Interviewer: What surface does this nanobody cover on its target, a PD-(D/E)XK nuclease family transposase?

Designer: It covers a helical stretch, a neighboring strand and nearby loops, where charged and hydrophobic side chains mix. All structures and binding effects here are model predictions, and experiments might show something different.

Interviewer: The target sequence is: MINSLQIKLHKGQLDELKDEPASLLSFLNVIFKPLSANYEQLKHALEREFRPEGSPEVTRLNFDRIKFDENTGQGSFRIVLDIDYAFGCEDLVTHKKNQTSEWTFIVDYKLLIINLYSSPFIDSRSTAEEF

The starting nanobody is: EVQLVESGGGLVQPGGSLRLSCAASGFDIELRKMSWVRQAPGKGLEWIGRILFSGTTKYNPSLESLVTISRDNSKNTLYLQMNSLRAEDTATYYCARGSFLYDYTNIRYFMDVWGQGTTVTVSS

Backbone model:
């Protein structure tokens, strides 16, 4: 299953990104600042991605392996995350660290939006001759 | 097709002024860093300046008092205003589109589209 997000950007964020592209990690950290609405959307998308393994809660989230091509407005990144899984009883929690999720994105400079998509690596790989 | 076409070159007397134009097609000039570069006869390329995505301009310090870069987004055109021209300003003037690629921690900057150039001759 592919998760998608559309996030509204401010022009100043795009100006800084394009004028100082070494700040691409900072750009992602700003739009997904912890406790923001954008962060909660991303958190929920990740929890849906990991749901077949129980009742997940994302407890830490970082970006790395960032790529971006200015000509296409397209890029990718990896999320490294920690997940707590709630187990039937309220006190049983399994802690998984350094789980990964791969995302692609497209920046639209005129509409001031970023569209983000999770990698399509899903259990449908059981028909793996297609991938 | 992405293309840049310079115009406005010609013969001008020392102390004169000239405005060069660079018409862009196939992309929106307002969405890119754009540069002016010149090459005097028998010499290498010399960077004049650029206009950033934000609209901020940056110049070669040795030319800053003599040149002004601007753009007209409605005409998709970049301009170079040159004043107090001297014989050493005789050159072919190019506009170029900036680009970058980000790959993990590596950033590559380059000019990926160039115009054919327009020649300015400063002579009495």
């Amino acid at each position: 299953m592919i998760n998608s997000l559309q996030i509204k950007l401010h022009k100043g964020q795009l100006d800084e990104l394009k004028d100082e592209p070494a700040s691409l990690l900072s750009f992602l950290n700003v739009i997904f600042k912890p406790l923001s609405a954008n962060y909660e959307q991303l958190k929920h998308a990740l929890e849906r991605e990991f749901r077949p393994e129980g009742s997940p809660e994302v407890t830490r989230l970082n970006f790395d392996r960032i790529k971006f091509d200015e000509n296409t407005g397209q890029g990718s990144f990896r999320i490294v995350l920690d997940i707590d899984y709630a187990f039937g009883c309220e006190d049983l929690v399994t802690h998984k660290k350094n789980q990964t999720s791969e995302w692609t994105f497209i920046v639209d400079y005129k509409l001031l939006i970023i569209n983000l998509y999770s990698s399509p690596f899903i259990d449908s790989r059981s028909t793996a001759e297609e991938f | 097709e992405v293309q840049l076409v310079e115009s406005g070159g010609g013969l001008v007397q020392p102390g004169g002024s000239l405005r060069l134009s660079c018409a862009a097609s196939g992309f929106d000039i307002e969405l890119r860093k754009m540069s002016w570069v010149r090459q005097a006869p028998g010499k290498g390329l010399e960077w004049i300046g650029r206009i950033l995505f934000s609209g901020t301009t940056k110049y070669n310090p040795s030319l800053e008092s003599l040149v002004t870069i601007s753009r007209d987004n409605s005409k998709n055109t970049l301009y170079l205003q040159m004043n107090s021209l001297r014989a050493e300003d005789t050159a072919t003037y190019y506009c170029a589109r900036g680009s970058f690629l980000y790959d993990y921690t590596n950033i590559r900057y380059f000019m990926d589209v160039w115009g054919q150039g327009t020649t300015v001759t400063v002579s009495s």

Numbering runs sequentially along each chain, not by an antibody scheme. What does L101P do in the binder's CDR3, where leucine rests against target D69?

Designer: It scores far below the parent sequence, meaning the best design so far. No reliable pose emerges. Proline may distort the backbone between binder F100 and Y102, which both hydrogen-bond to the target's backbone.

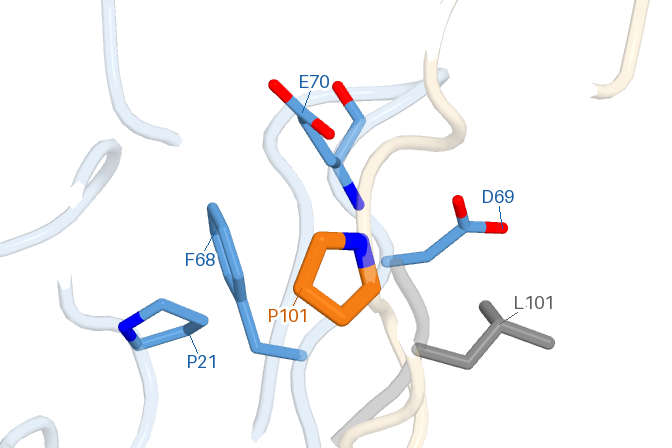
L101P is overlaid on the parent pose near target F68, D69 and E70, with the old side chain gray, the new orange and the target blue. Dashes in these pictures mark polar contacts in a single prediction; the description keeps to bonds found in a majority of the models.

Interviewer: What about F100E with Y104F? Binder F100 contacts target P21, F68 and E70, while Y104 lies against R65 and K67 and pairs backbones with I66.

Designer: Together they are predicted to impair binding severely, leaving the placement uncertain. Glutamate may suit that partly hydrophobic site poorly, but neither substitution is isolated.

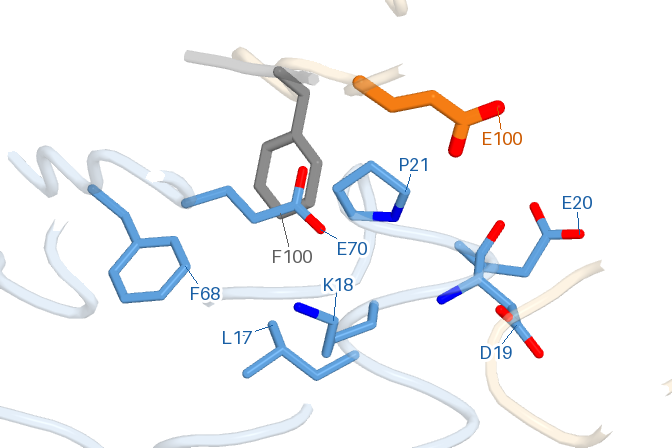
F100E is overlaid on the parent pose near target P21, F68 and E70.

Interviewer: In CDR2, F53 touches L14, D15 and K18 on the target helix, and its backbone bonds to D19. How does F53R fare?

Designer: It is a much poorer predicted binder, with no dependable pose. Despite the nearby acids, arginine may be too long or sit badly beside target K18.

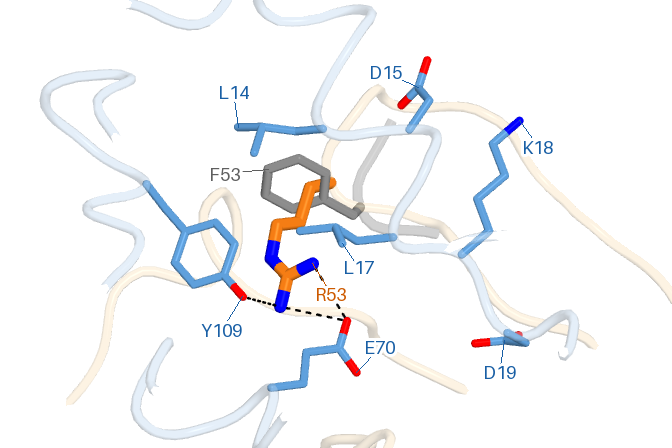
F53R is shown with target L14, D15, K18 and D19.

Interviewer: And F53T at that helix, with L101M beside target D69?

Designer: This variant scores above the parent sequence, and both substitutions carry forward. T53 hydrogen-bonds to target D15 and D19 and still touches K18, while M101 keeps the D69 contact. Binder F100 gains target K18, though binder K33 loses D19. A small hydroxyl side chain plausibly suits those acids, but methionine may contribute too.

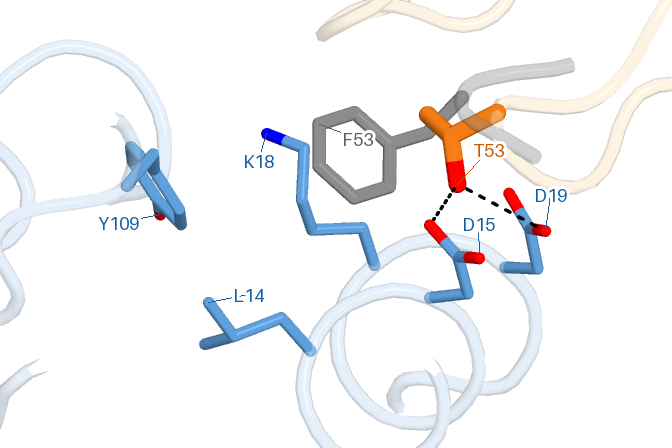
F53T is shown with target L14, D15, K18 and D19.

Interviewer: Binder Y102 nestles among target P21, L24, I66 and F68, and Y104 meets R65 and I66. What happens with Y102S and Y104L?

Designer: The pair is expected to hurt considerably. S102 keeps only its backbone bond to target F68, while L104 touches R65 and K67 but loses the backbone bond to I66. Uncovering the hydrophobic patch is one likely cost.

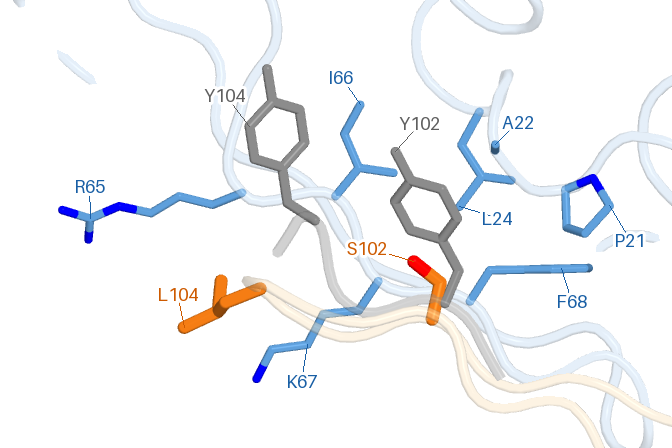
Y102S and Y104L appear with target P21, L24 and R65 through F68.

Interviewer: In CDR1, R32 forms a salt bridge with target E70 and a hydrogen bond with N71, close to positively charged K18. What does R32W do?

Designer: Predicted binding is about unchanged, so arginine stays. Tryptophan lies against target E70 and N71, and binder K33 takes over the salt bridge, while binder Y102 loses its packing against F68. Gains and losses may cancel.

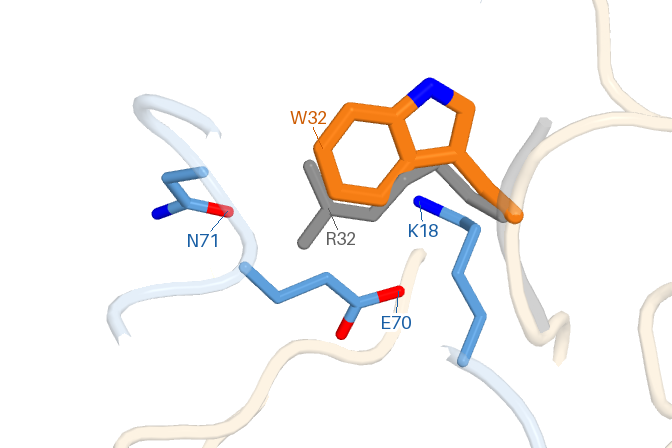
R32W is shown with target K18, E70 and N71.

Interviewer: Binder F110, in CDR3, has no consistent target contact. What about F110Y?

Designer: It is a poorer predicted binder. The hydroxyl bonds to target D69, while binder S54 loses contact with target D15. These changes don't clearly explain the decline.

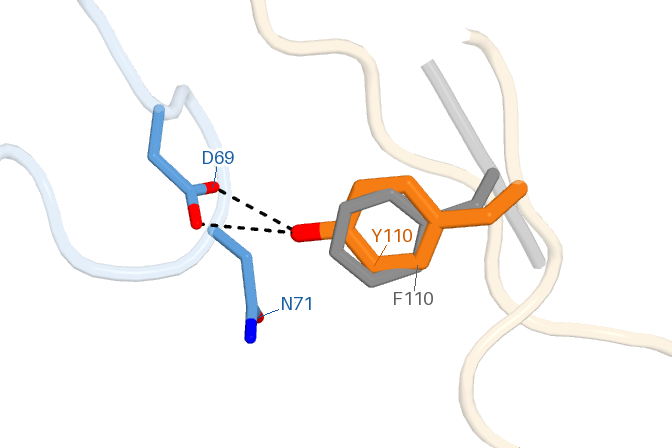
F110Y appears near target D69 and N71, with the old binder overlaid on the new pose.

Interviewer: The binder's Y109 leans on target P21. How does Y109K compare?

Designer: It scores far below the parent sequence and cannot be placed reliably. The aromatic ring probably covers proline in a way that flexible, charged lysine cannot.

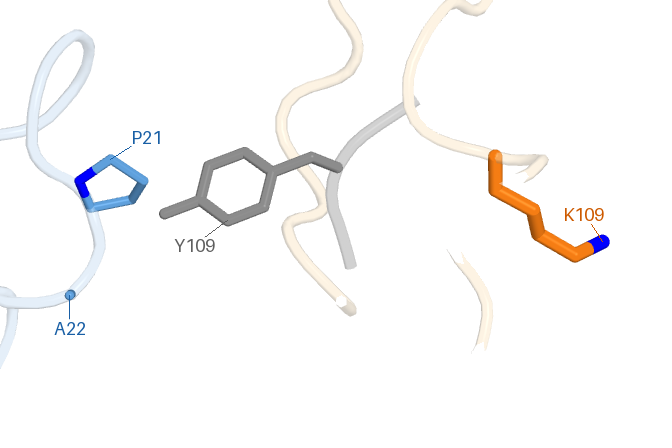
Binder Y109K is overlaid on the parent pose beside target P21 and A22.

Interviewer: And T105G, at a CDR3 position without a persistent target contact?

Designer: It scores about level and isn't kept. Glycine only grazes target I66, so the interface seems little altered.

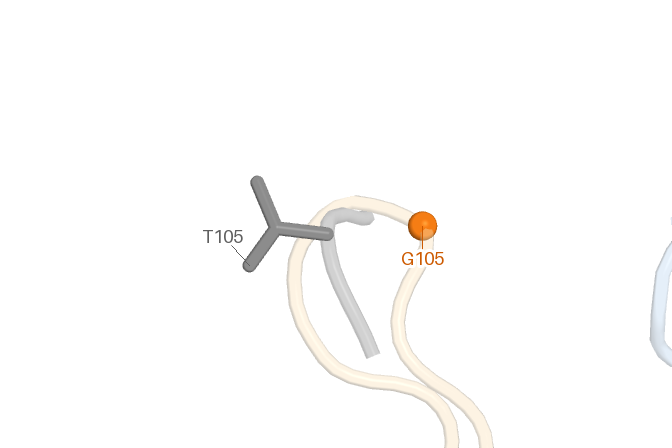
T105G is shown, with no target residue near enough to draw.

Interviewer: What if R32W and F110Y come together, replacing the arginine at target E70 and N71 and the phenylalanine without a partner?

Designer: The combination is predicted to improve binding and becomes the parent sequence. W32 touches target E70 and N71 and now also the target's Y109. Binder Y110 bonds to D69 and K33 bridges to E70, although S99 loses its bond to N71 and Y102 its packing against F68. Neither substitution scores better alone, so they may jointly favor a slightly different fit.

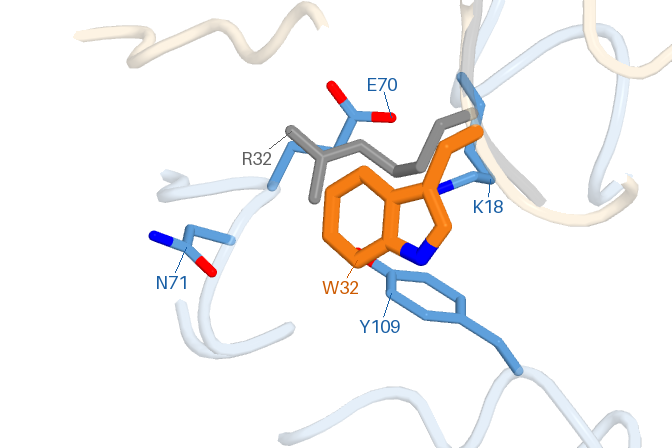
R32W is shown with target K18, E70, N71 and Y109.

Interviewer: Binder F100 now sits among target K18, P21, F68 and E70. What does F100D do?

Designer: It is expected to hurt badly, and no trustworthy pose remains. Aspartate probably leaves a cavity while placing negative charge near target E70.

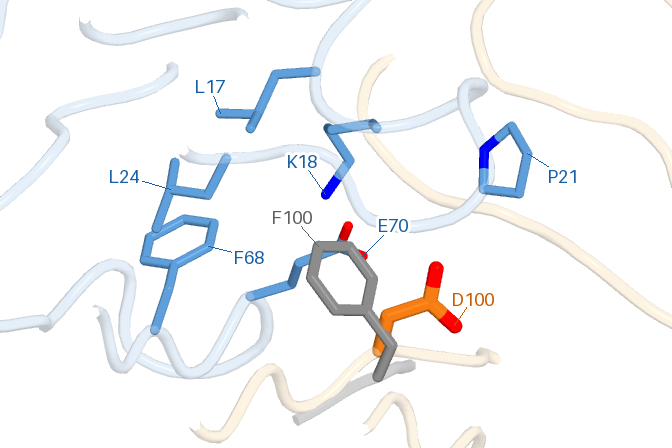
F100D is shown with target K18, P21, F68 and E70.

Interviewer: And F100Y in that pocket, with Y110N at the tyrosine bonded to target D69?

Designer: That variant is a far poorer predicted binder. Y100 retains its backbone bonds to target E70 but packs only against P21, and N110 finds no lasting contact. Binder D28 loses its salt bridge to target K110, and W32 loses target E70 and Y109. The pocket may not accommodate a hydroxyl, though either substitution could be responsible.

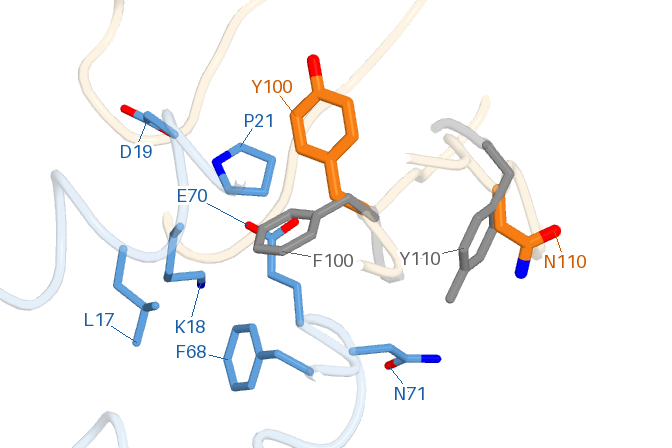
F100Y and Y110N appear with target K18, P21, F68, E70 and N71.

Interviewer: What about Y110R alone, again replacing the partner of target D69?

Designer: It is predicted to impair binding greatly. With no reliable pose, there is no evidence for a salt bridge. The position may need a ring to support CDR3.

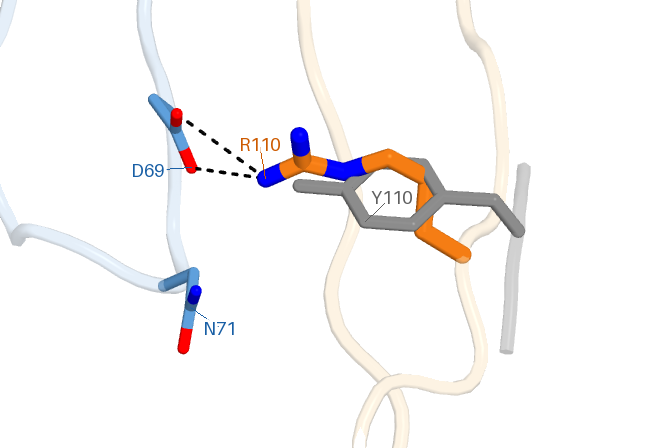
Y110R is shown with target D69 and N71.

Interviewer: Binder T105 still lacks a regular contact. How does T105G fare in this parent sequence?

Designer: Here it is expected to help, and it is kept. Glycine again just brushes target I66, but binder Y102 gains packing against P21 and F68. Added backbone freedom may let the loop settle in this background.

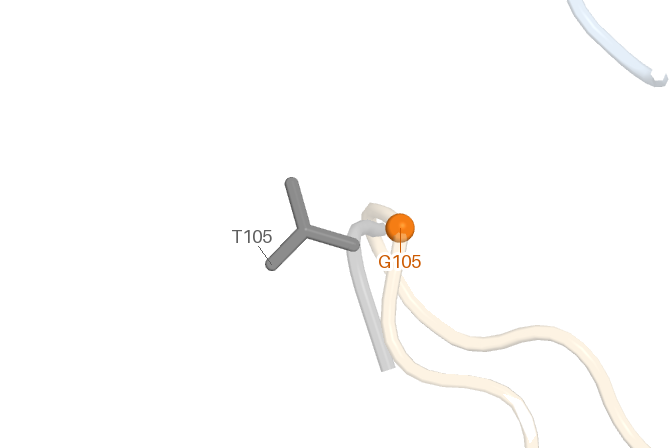
T105G appears without any target residue close enough to draw.

Interviewer: Binder W32 spans target E70, N71 and Y109. What does W32F do?

Designer: It scores far below the parent sequence. Phenylalanine only skims target K18 and N71, while binder T53 and Y102 lose packing against D19 and F68, respectively. The smaller ring apparently cannot span the site.

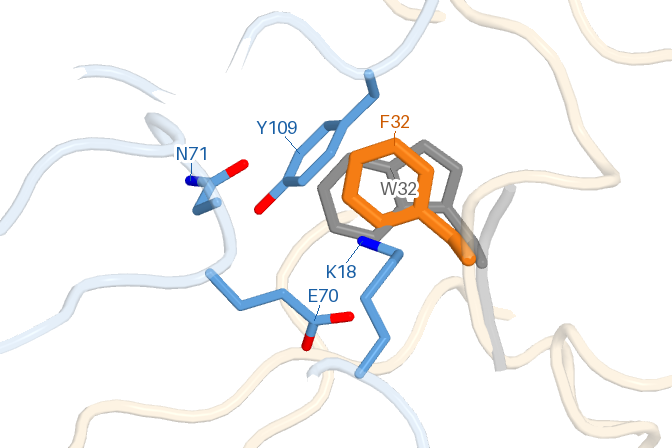
W32F is shown with target K18, E70, N71 and Y109.

Interviewer: Which design is best overall?

Designer: The one carrying R32W, F53T, L101M, T105G and F110Y, a far better predicted binder than the start, with a confidently modelled interface.

Its sequence is: EVQLVESGGGLVQPGGSLRLSCAASGFDIELWKMSWVRQAPGKGLEWIGRILTSGTTKYNPSLESLVTISRDNSKNTLYLQMNSLRAEDTATYYCARGSFMYDYGNIRYYMDVWGQGTTVTVSS

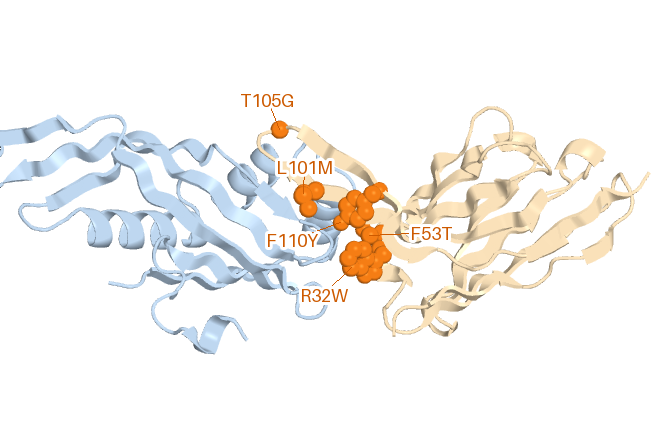
The final complex shows the target in pale blue and the binder in pale orange, with side chains that differ from the start as orange spheres.

Interviewer: What does this target want from a binder?

Designer: The predictions favor a CDR3 whose backbone pairs with target I66, F68 and E70, with binder F100, Y102 and Y109 placing rings around target P21, and Y104 lying along R65 and K67. They favor small, polar T53 facing the helix's acids, in combination with M101. Broad W32 and aromatic Y110 are favored as a pair, and flexible G105 once that pair is present.

They disfavor proline at binder position 101, shrinking W32 to phenylalanine, and charged replacements at 53, 100, 109 or 110, even where an opposite charge lies nearby on the target.